Interviewer: The target is a type II toxin-antitoxin system RelE/ParE family toxin from Planomonospora.

Target sequence: MARYTVFLDHEAALAASAMPDRVLKEIVSVLGTLAEDPYPGSDMLDPEGPQTERLVVGESVVMTLVINESAHEINVLGVIWTG

Starting nanobody, numbered sequentially along the chain: QVQLQESGGGLVQAGGSLRLSCAASGTIRHIALMGWYRQAPGKERELVAGILRRSRTIYADSVKSRFTISRDNAKNTVYLQMNSLKPEDTAVYYCAAIPRPFLNHLYWGQGTQVTVSS

Computed backbone of the complex, before any changes:
């Protein structure tokens, strides 16, 4: 399967740009894994909502994302540094 | 907005137990994630336990099997039962939440101190 194209929403990109290098490295690594297959490494944001709305709980970050299957895209809506 | 209030911290001997509570208030429809993070002096805040909707749970490896997170959705309250406490569990424990519709913000409580003496 082709990799998903990953886009960060403006606010998510802005938040990420202000984070320490080590947190940015985690984000890049997690997004790389998600681009291969976004479902095993994430959880449904709302079990009564669409499967394409995902929550990722990492070591230093929490990310929220929406998968557009028809476009084969992942849109990152939020990136939150927990430290 | 959303306010989080922790309770249940304190001083306890190694091997002992504590139960933390966190109540969420404000204008809240659904909470996507509630959980506990902790921060020891000089260390980064780390995930301890989280609970997603429909009781899916996440635990840090260091606390797995010793800590249990649970949730009362009617009260928007999460609990952390901490058993077999060790000195390395000493930290400030923070409640955290991501409520809908504020999916790009993580809300934090003010923290409660847990001290485990040997």
């Amino acid at each position: 399967m082709a990799r998903y194209t990953v886009f960060l929403d403006h606010e998510a990109a802005l938040a990420a740009s202000a984070m320490p290098d080590r947190v940015l490295k985690e984000i890049v690594s997690v997004l790389g894994t998600l681009a291969e297959d976004p479902y095993p490494g994430s959880d449904m944001l709302d079990p009564e909502g669409p499967q394409t709305e995902r929550l990722v709980v990492g070591e230093s970050v929490v990310m929220t994302l929406v998968i557009n299957e028809s476009a084969h895209e992942i849109n990152v809506l939020g990136v939150i540094w927990t430290g | 907005q959303v306010q989080l209030q922790e309770s249940g911290g304190g001083l306890v001997q190694a091997g002992g137990s504590l139960r933390l509570s966190c109540a969420a208030s404000g204008t809240i429809r659904h909470i996507a994630l509630m959980g506990w993070y902790r921060q020891a002096p000089g260390k980064e805040r780390e995930l301890v336990a989280g609970i997603l909707r429909r009781s899916r749970t996440i635990y840090a490896d260091s606390v797995k099997s010793r800590f249990t997170i649970s949730r009362d959705n009617a009260k928007n309250t999460v609990y952390l039962q901490m058993n077999s406490l060790k000195p390395e569990d000493t930290a400030v424990y923070y409640c955290a939440a991501i409520p809908r519709p504020f999916l790009n913000h993580l809300y934090w409580g003010q923290g409660t101190q847990v001290t485990v003496s040997s």

Designer: Every structure and binding effect here, however plausible, is a prediction rather than a measurement.

Interviewer: The first mutant combines R54L, R56E and L106Y. How does it fare?

Designer: Predicted binding is reduced, and no reliable pose emerges. In the starting CDR2, Arg54 and Arg56 form salt bridges with the target's Glu48 and Asp43, while CDR3's Leu106 rests on its Ile80. Bringing glutamate near that acidic loop may be unfavorable, but no swap can be singled out.

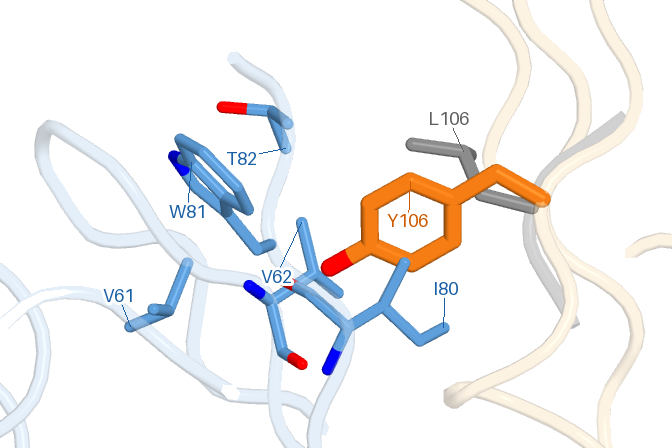
L106Y is overlaid on the earlier pose near Ile80 and Thr82, with the old side chain gray, the new one orange and target residues blue. Dashes in these pictures mark polar contacts in a single prediction; the description keeps to bonds found in a majority of the models.

Interviewer: What about R54E, R56F and L103F?

Designer: Predicted binding is reduced, again with an uncertain pose. Both arginines go, and CDR3's Leu103, which touches the target's Leu45 and hydrogen-bonds through backbone to Thr64, becomes bulkier. Repulsion or crowding could contribute.

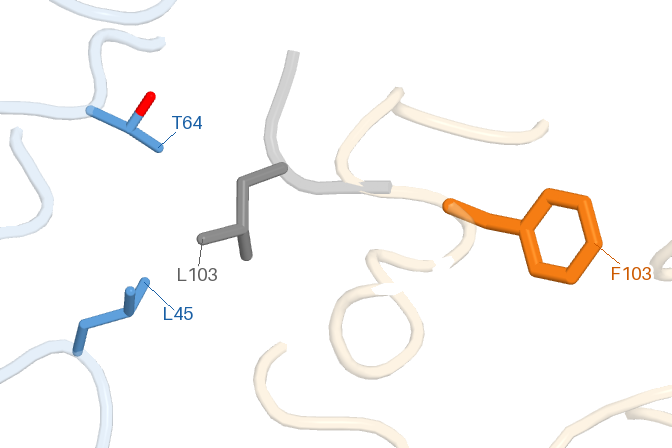
L103F is overlaid on the earlier pose beside the target's Leu45 and Thr64.

Interviewer: And R54Y with R56N and L106Y?

Designer: This also reduces predicted binding and leaves the placement unresolved. No acid is added, so repulsion cannot explain all three results. Each removes both arginines and enlarges a CDR3 leucine, and those effects cannot be separated. The starting design remains the incumbent.

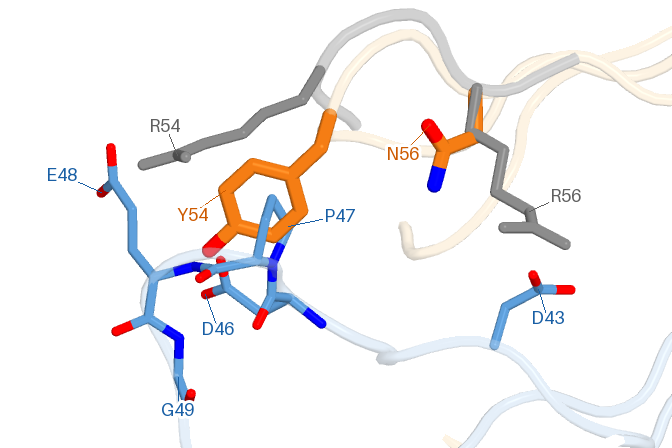
R54Y and R56N are overlaid on the earlier pose near the target's Asp43, Pro47 and Glu48.

Interviewer: What does R53A do alone?

Designer: Predicted binding is improved, making this the incumbent. CDR2's Arg53 has salt bridges to the target's Asp46 and Glu48. Alanine gives those up, keeps the contact with Pro47 and adds Met44. Exposed salt bridges often yield little, and a small side chain may let the loops sit closer.

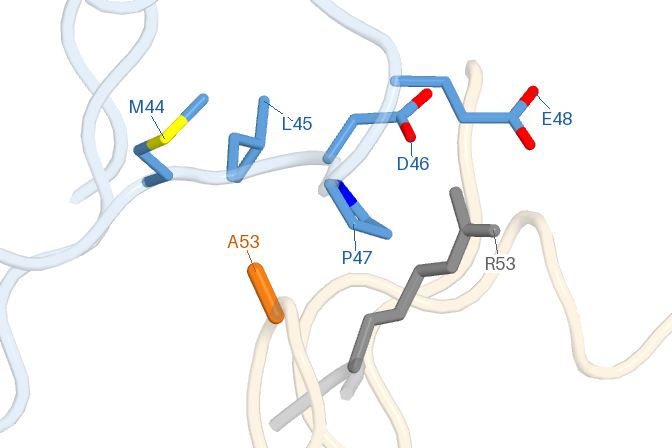
R53A is shown with the target's stretch from Met44 to Glu48.

Interviewer: Next door in CDR2, what about L52F?

Designer: Predicted binding is greatly improved, and the swap is kept. Leucine lies against the target's Asp43 and Leu55, and phenylalanine extends to Val57 too. The binder's Leu33 and Leu47 join this patch, and its His30 gains a hydrogen bond to Asp46, though Arg56 loses its salt bridge. The ring probably covers the hydrophobic strand more fully.

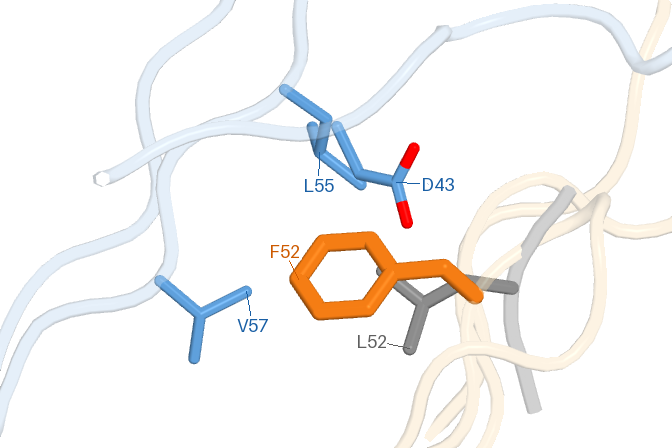
L52F is shown with the target's Asp43, Leu55 and Val57.

Interviewer: How do I58T, I98N and H105R do together?

Designer: Predicted binding is sharply reduced. The isoleucines, in CDR2 and CDR3, cover the target's Val57 and Leu55 respectively, and their polar replacements hardly reach them. Binder position 105 only grazes Ile80 either way, and His30's hydrogen bond disappears. Lost hydrophobic packing is a likely cause, though the swaps are not separated.

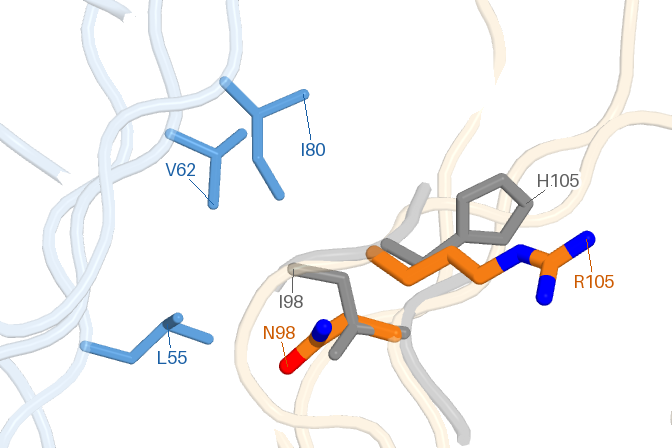
I98N and H105R are shown with the target's Leu55, Val62 and Ile80.

Interviewer: What happens with N104A in CDR3?

Designer: It greatly reduces predicted binding. Asn104 hydrogen-bonds to the target's Thr64, whereas alanine merely brushes Ile80. The binder's His30 also loses Asp46 and Pro47, and Leu33 loses Leu55, although Arg56 regains its salt bridge. The asparagine may help position the loops in this incumbent.

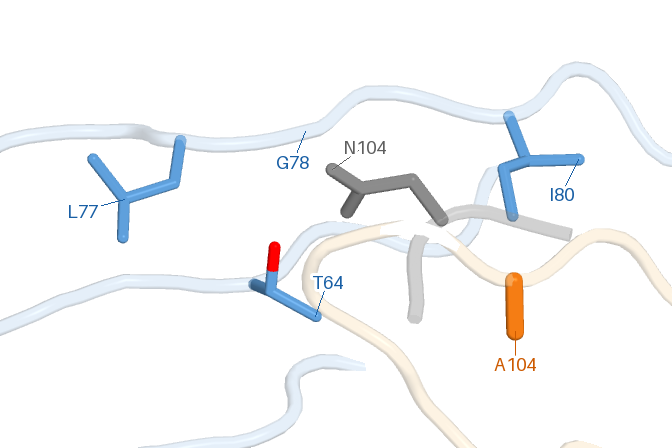
N104A is shown near the target's Thr64 and Ile80.

Interviewer: Now take L33F, R54S and I58K.

Designer: Predicted binding is improved, and all three carry forward. In CDR1, Phe33 keeps leucine's contacts with the target's Leu55 and Val57. Ser54 retains Met44 and trades Pro47 for a hydrogen bond to Asp43. Lys58 replaces packing on Val57 with a hydrogen bond to its backbone. The new bonds may outweigh His30's lost contacts, but the credit belongs to the set.

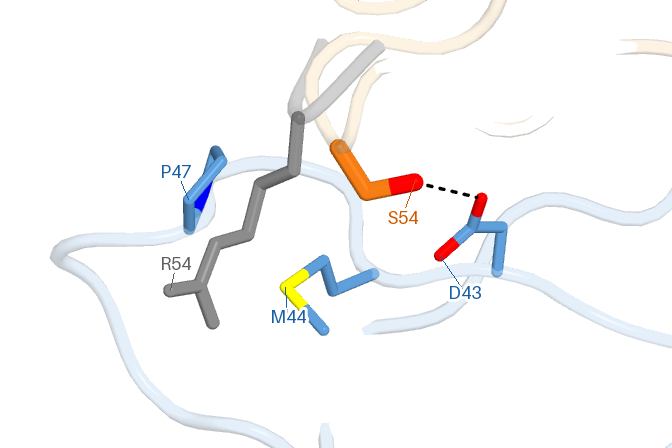
R54S is shown with the target's Asp43, Met44 and Pro47.

Interviewer: Back at binder position 104, what about N104F?

Designer: Predicted binding is essentially unchanged, so the incumbent stays. Here Asn104 already lacks its Thr64 bond and only skims the target's Ile80, so there may be less to lose than with the alanine swap. Phenylalanine settles against Gly78 without evident benefit.

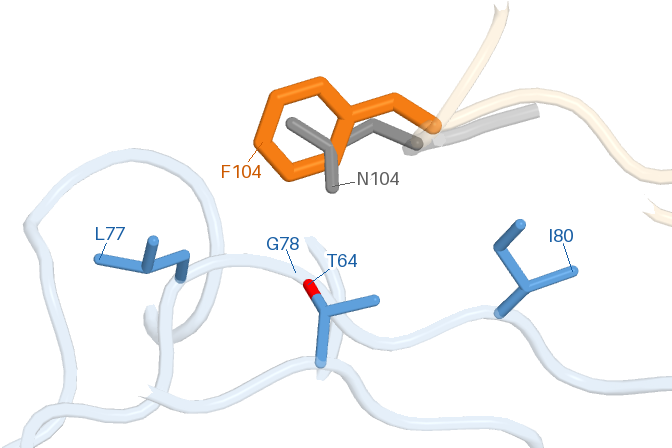
N104F is shown near the target's Gly78 and Ile80.

Interviewer: And R29S, F52Y and S55G?

Designer: They leave predicted binding about the same. Binder positions 29 and 55 make no lasting contact before or after, and tyrosine meets the same target residues as Phe52, suggesting either ring fits. The binder's Ser54 loses Met44, and its Arg56 approaches the target's like-charged Arg54. Nothing is kept.

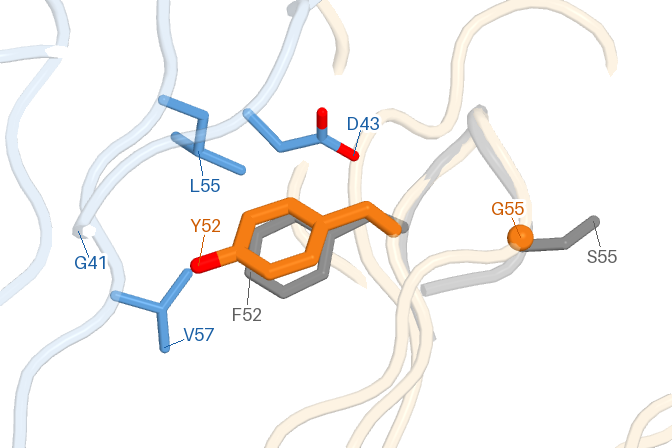
F52Y and S55G are shown with the target's Asp43, Leu55 and Val57.

Interviewer: What comes of A32Y, F33M and S54E?

Designer: Predicted binding is reduced by a wide margin. In CDR1, Tyr32 adds the target's Asp46 to alanine's Leu45 contact, but Met33 keeps only Val57. Glu54 loses serine's hold on Asp43 and Met44, plausibly because like charges repel. The binder's Arg56 exchanges backbone bonds to Pro40 and Ser42 for an Asp43 salt bridge. Any of the swaps could contribute.

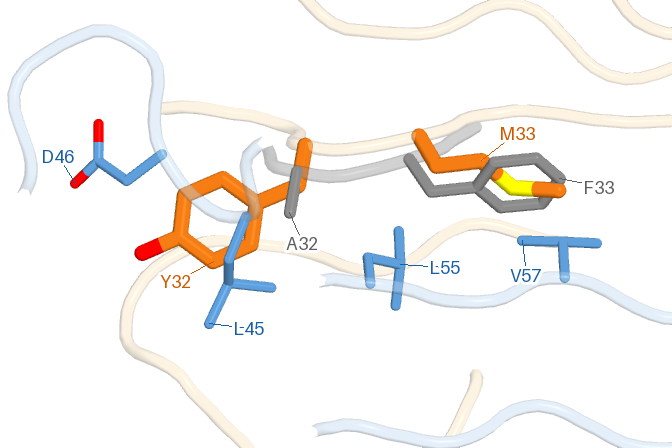
A32Y and F33M are shown with the target's Leu45, Asp46, Leu55 and Val57.

Interviewer: How about R56N, P101G and L103T?

Designer: Predicted binding is improved, giving a new incumbent. Asn56 replaces arginine's backbone bonds with a hydrogen bond to the target's Asp43. In CDR3, Gly101 grazes Leu45 and Thr64, where proline had no steady contact. Thr103 leaves Leu45, which the binder's Phe102 takes up. Framework Leu47 gains packing and a backbone hydrogen bond with Glu59, while Phe33 loses Leu55. Glycine may let CDR3 reseat, though no swap is isolated. R56N also appears in an earlier mutant with reduced predicted binding, so context seems to matter.

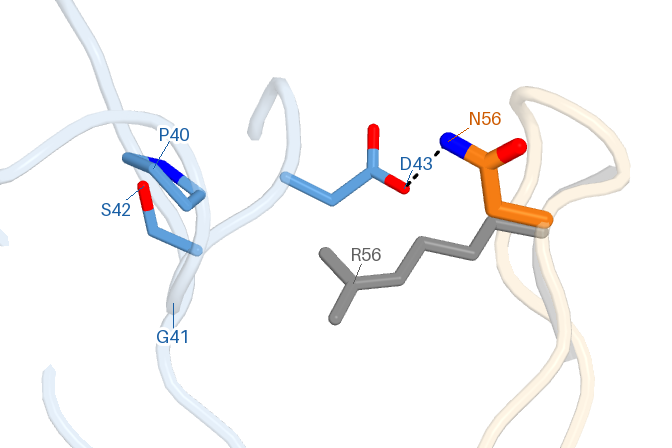
R56N is shown with the target's stretch from Pro40 to Asp43.

Interviewer: What if that glycine changes, with G101I?

Designer: Predicted binding is effectively unchanged, and glycine stays. Isoleucine also just brushes the target's Leu45, and the binder's Leu47 stops packing against Glu59. Glycine's particular flexibility therefore seems unnecessary.

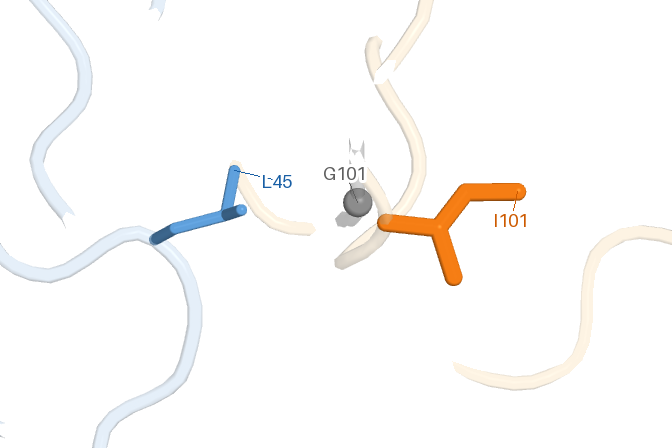
G101I is shown beside the target's Leu45.

Interviewer: What does F33W do?

Designer: It leaves predicted binding roughly level and is not kept. Both rings rest on the target's Val57. The binder's Leu47 loses Val57 and Glu59, while its Leu106 gains Thr82, so the extra bulk seems only to redistribute contacts.

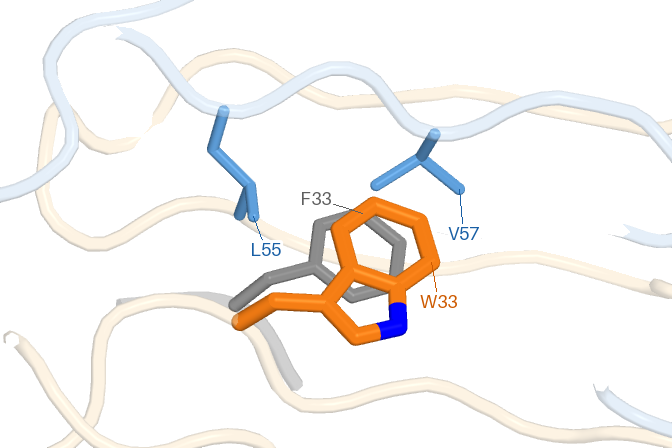
F33W is shown with the target's Leu55 and Val57.

Interviewer: And P99A in CDR3?

Designer: Predicted binding is about unchanged, so proline remains. It scarcely meets the target's Leu45, and alanine has no steady partner. The binder's Phe102 loses Leu45 and Glu53, but Arg100 picks up Leu45 and Asn104 bonds to Thr64, perhaps compensating.

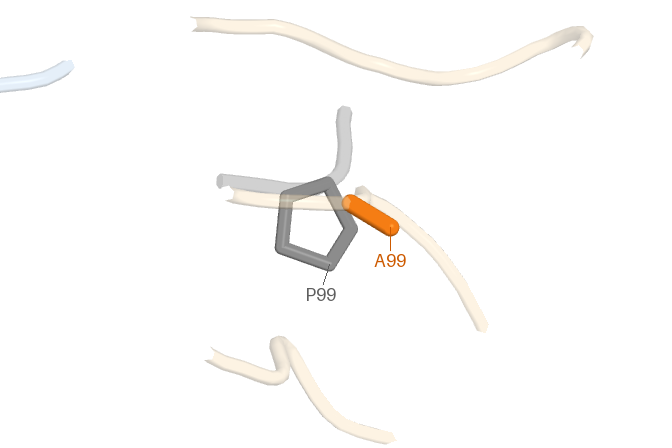
P99A is shown with no target residue close enough to draw.

Interviewer: What about F102W?

Designer: Predicted binding is much the same. Phe102 already spans the target's Leu45, Glu53, Thr64, Val66 and Leu77. Tryptophan adds Leu65, but the smaller ring apparently covers this surface well enough, and it stays.

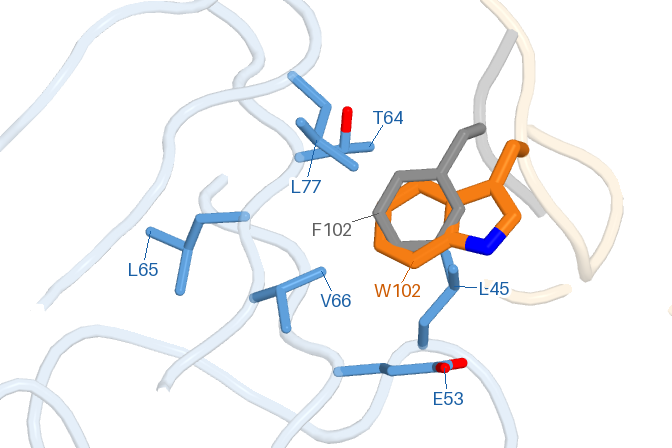
F102W is shown with the target's Leu45, Glu53, Thr64, Leu65, Val66 and Leu77.

Interviewer: Which design is best overall?

Designer: The incumbent carrying L33F, L52F, R53A, R54S, R56N, I58K, P101G and L103T. Its predicted binding is greatly improved over the start, with a confidently modelled interface.

Final sequence: QVQLQESGGGLVQAGGSLRLSCAASGTIRHIAFMGWYRQAPGKERELVAGIFASSNTKYADSVKSRFTISRDNAKNTVYLQMNSLKPEDTAVYYCAAIPRGFTNHLYWGQGTQVTVSS

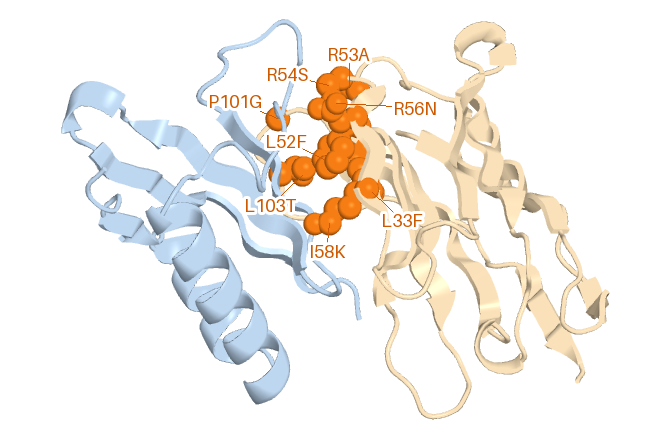
The final complex has the target in pale blue, the binder in pale orange and the changed side chains as orange spheres.

Interviewer: What does this target want from a binder?

Designer: The predictions favor hydrophobic cover for its strands. An aromatic ring at binder position 52, over Leu55 and Val57, has the clearest support, with Phe33, Leu47 and Ile98 nearby. Phe102 covers the patch around Leu45, Thr64 and Val66. Tryptophan at 33 or 102 adds no clear benefit.

Along the target's acidic loop, they favor small or neutral polar CDR2 residues: Ala53 against Pro47, and Ser54 and Asn56 bonding to Asp43. Lys58 and Leu47 supply hydrogen bonds to the target's backbone. Salt bridges persist from the binder's Arg100 to Asp46 and Glu44 to Arg22, while its Leu106, Tyr37 and Trp108 cover Ile80 and Thr82, though none of these is varied alone.

The predictions discourage removing Asn104 while it bonds to Thr64. On the weaker evidence of combined swaps, they also favor avoiding acids at binder positions 54 and 56, and keeping position 98 hydrophobic.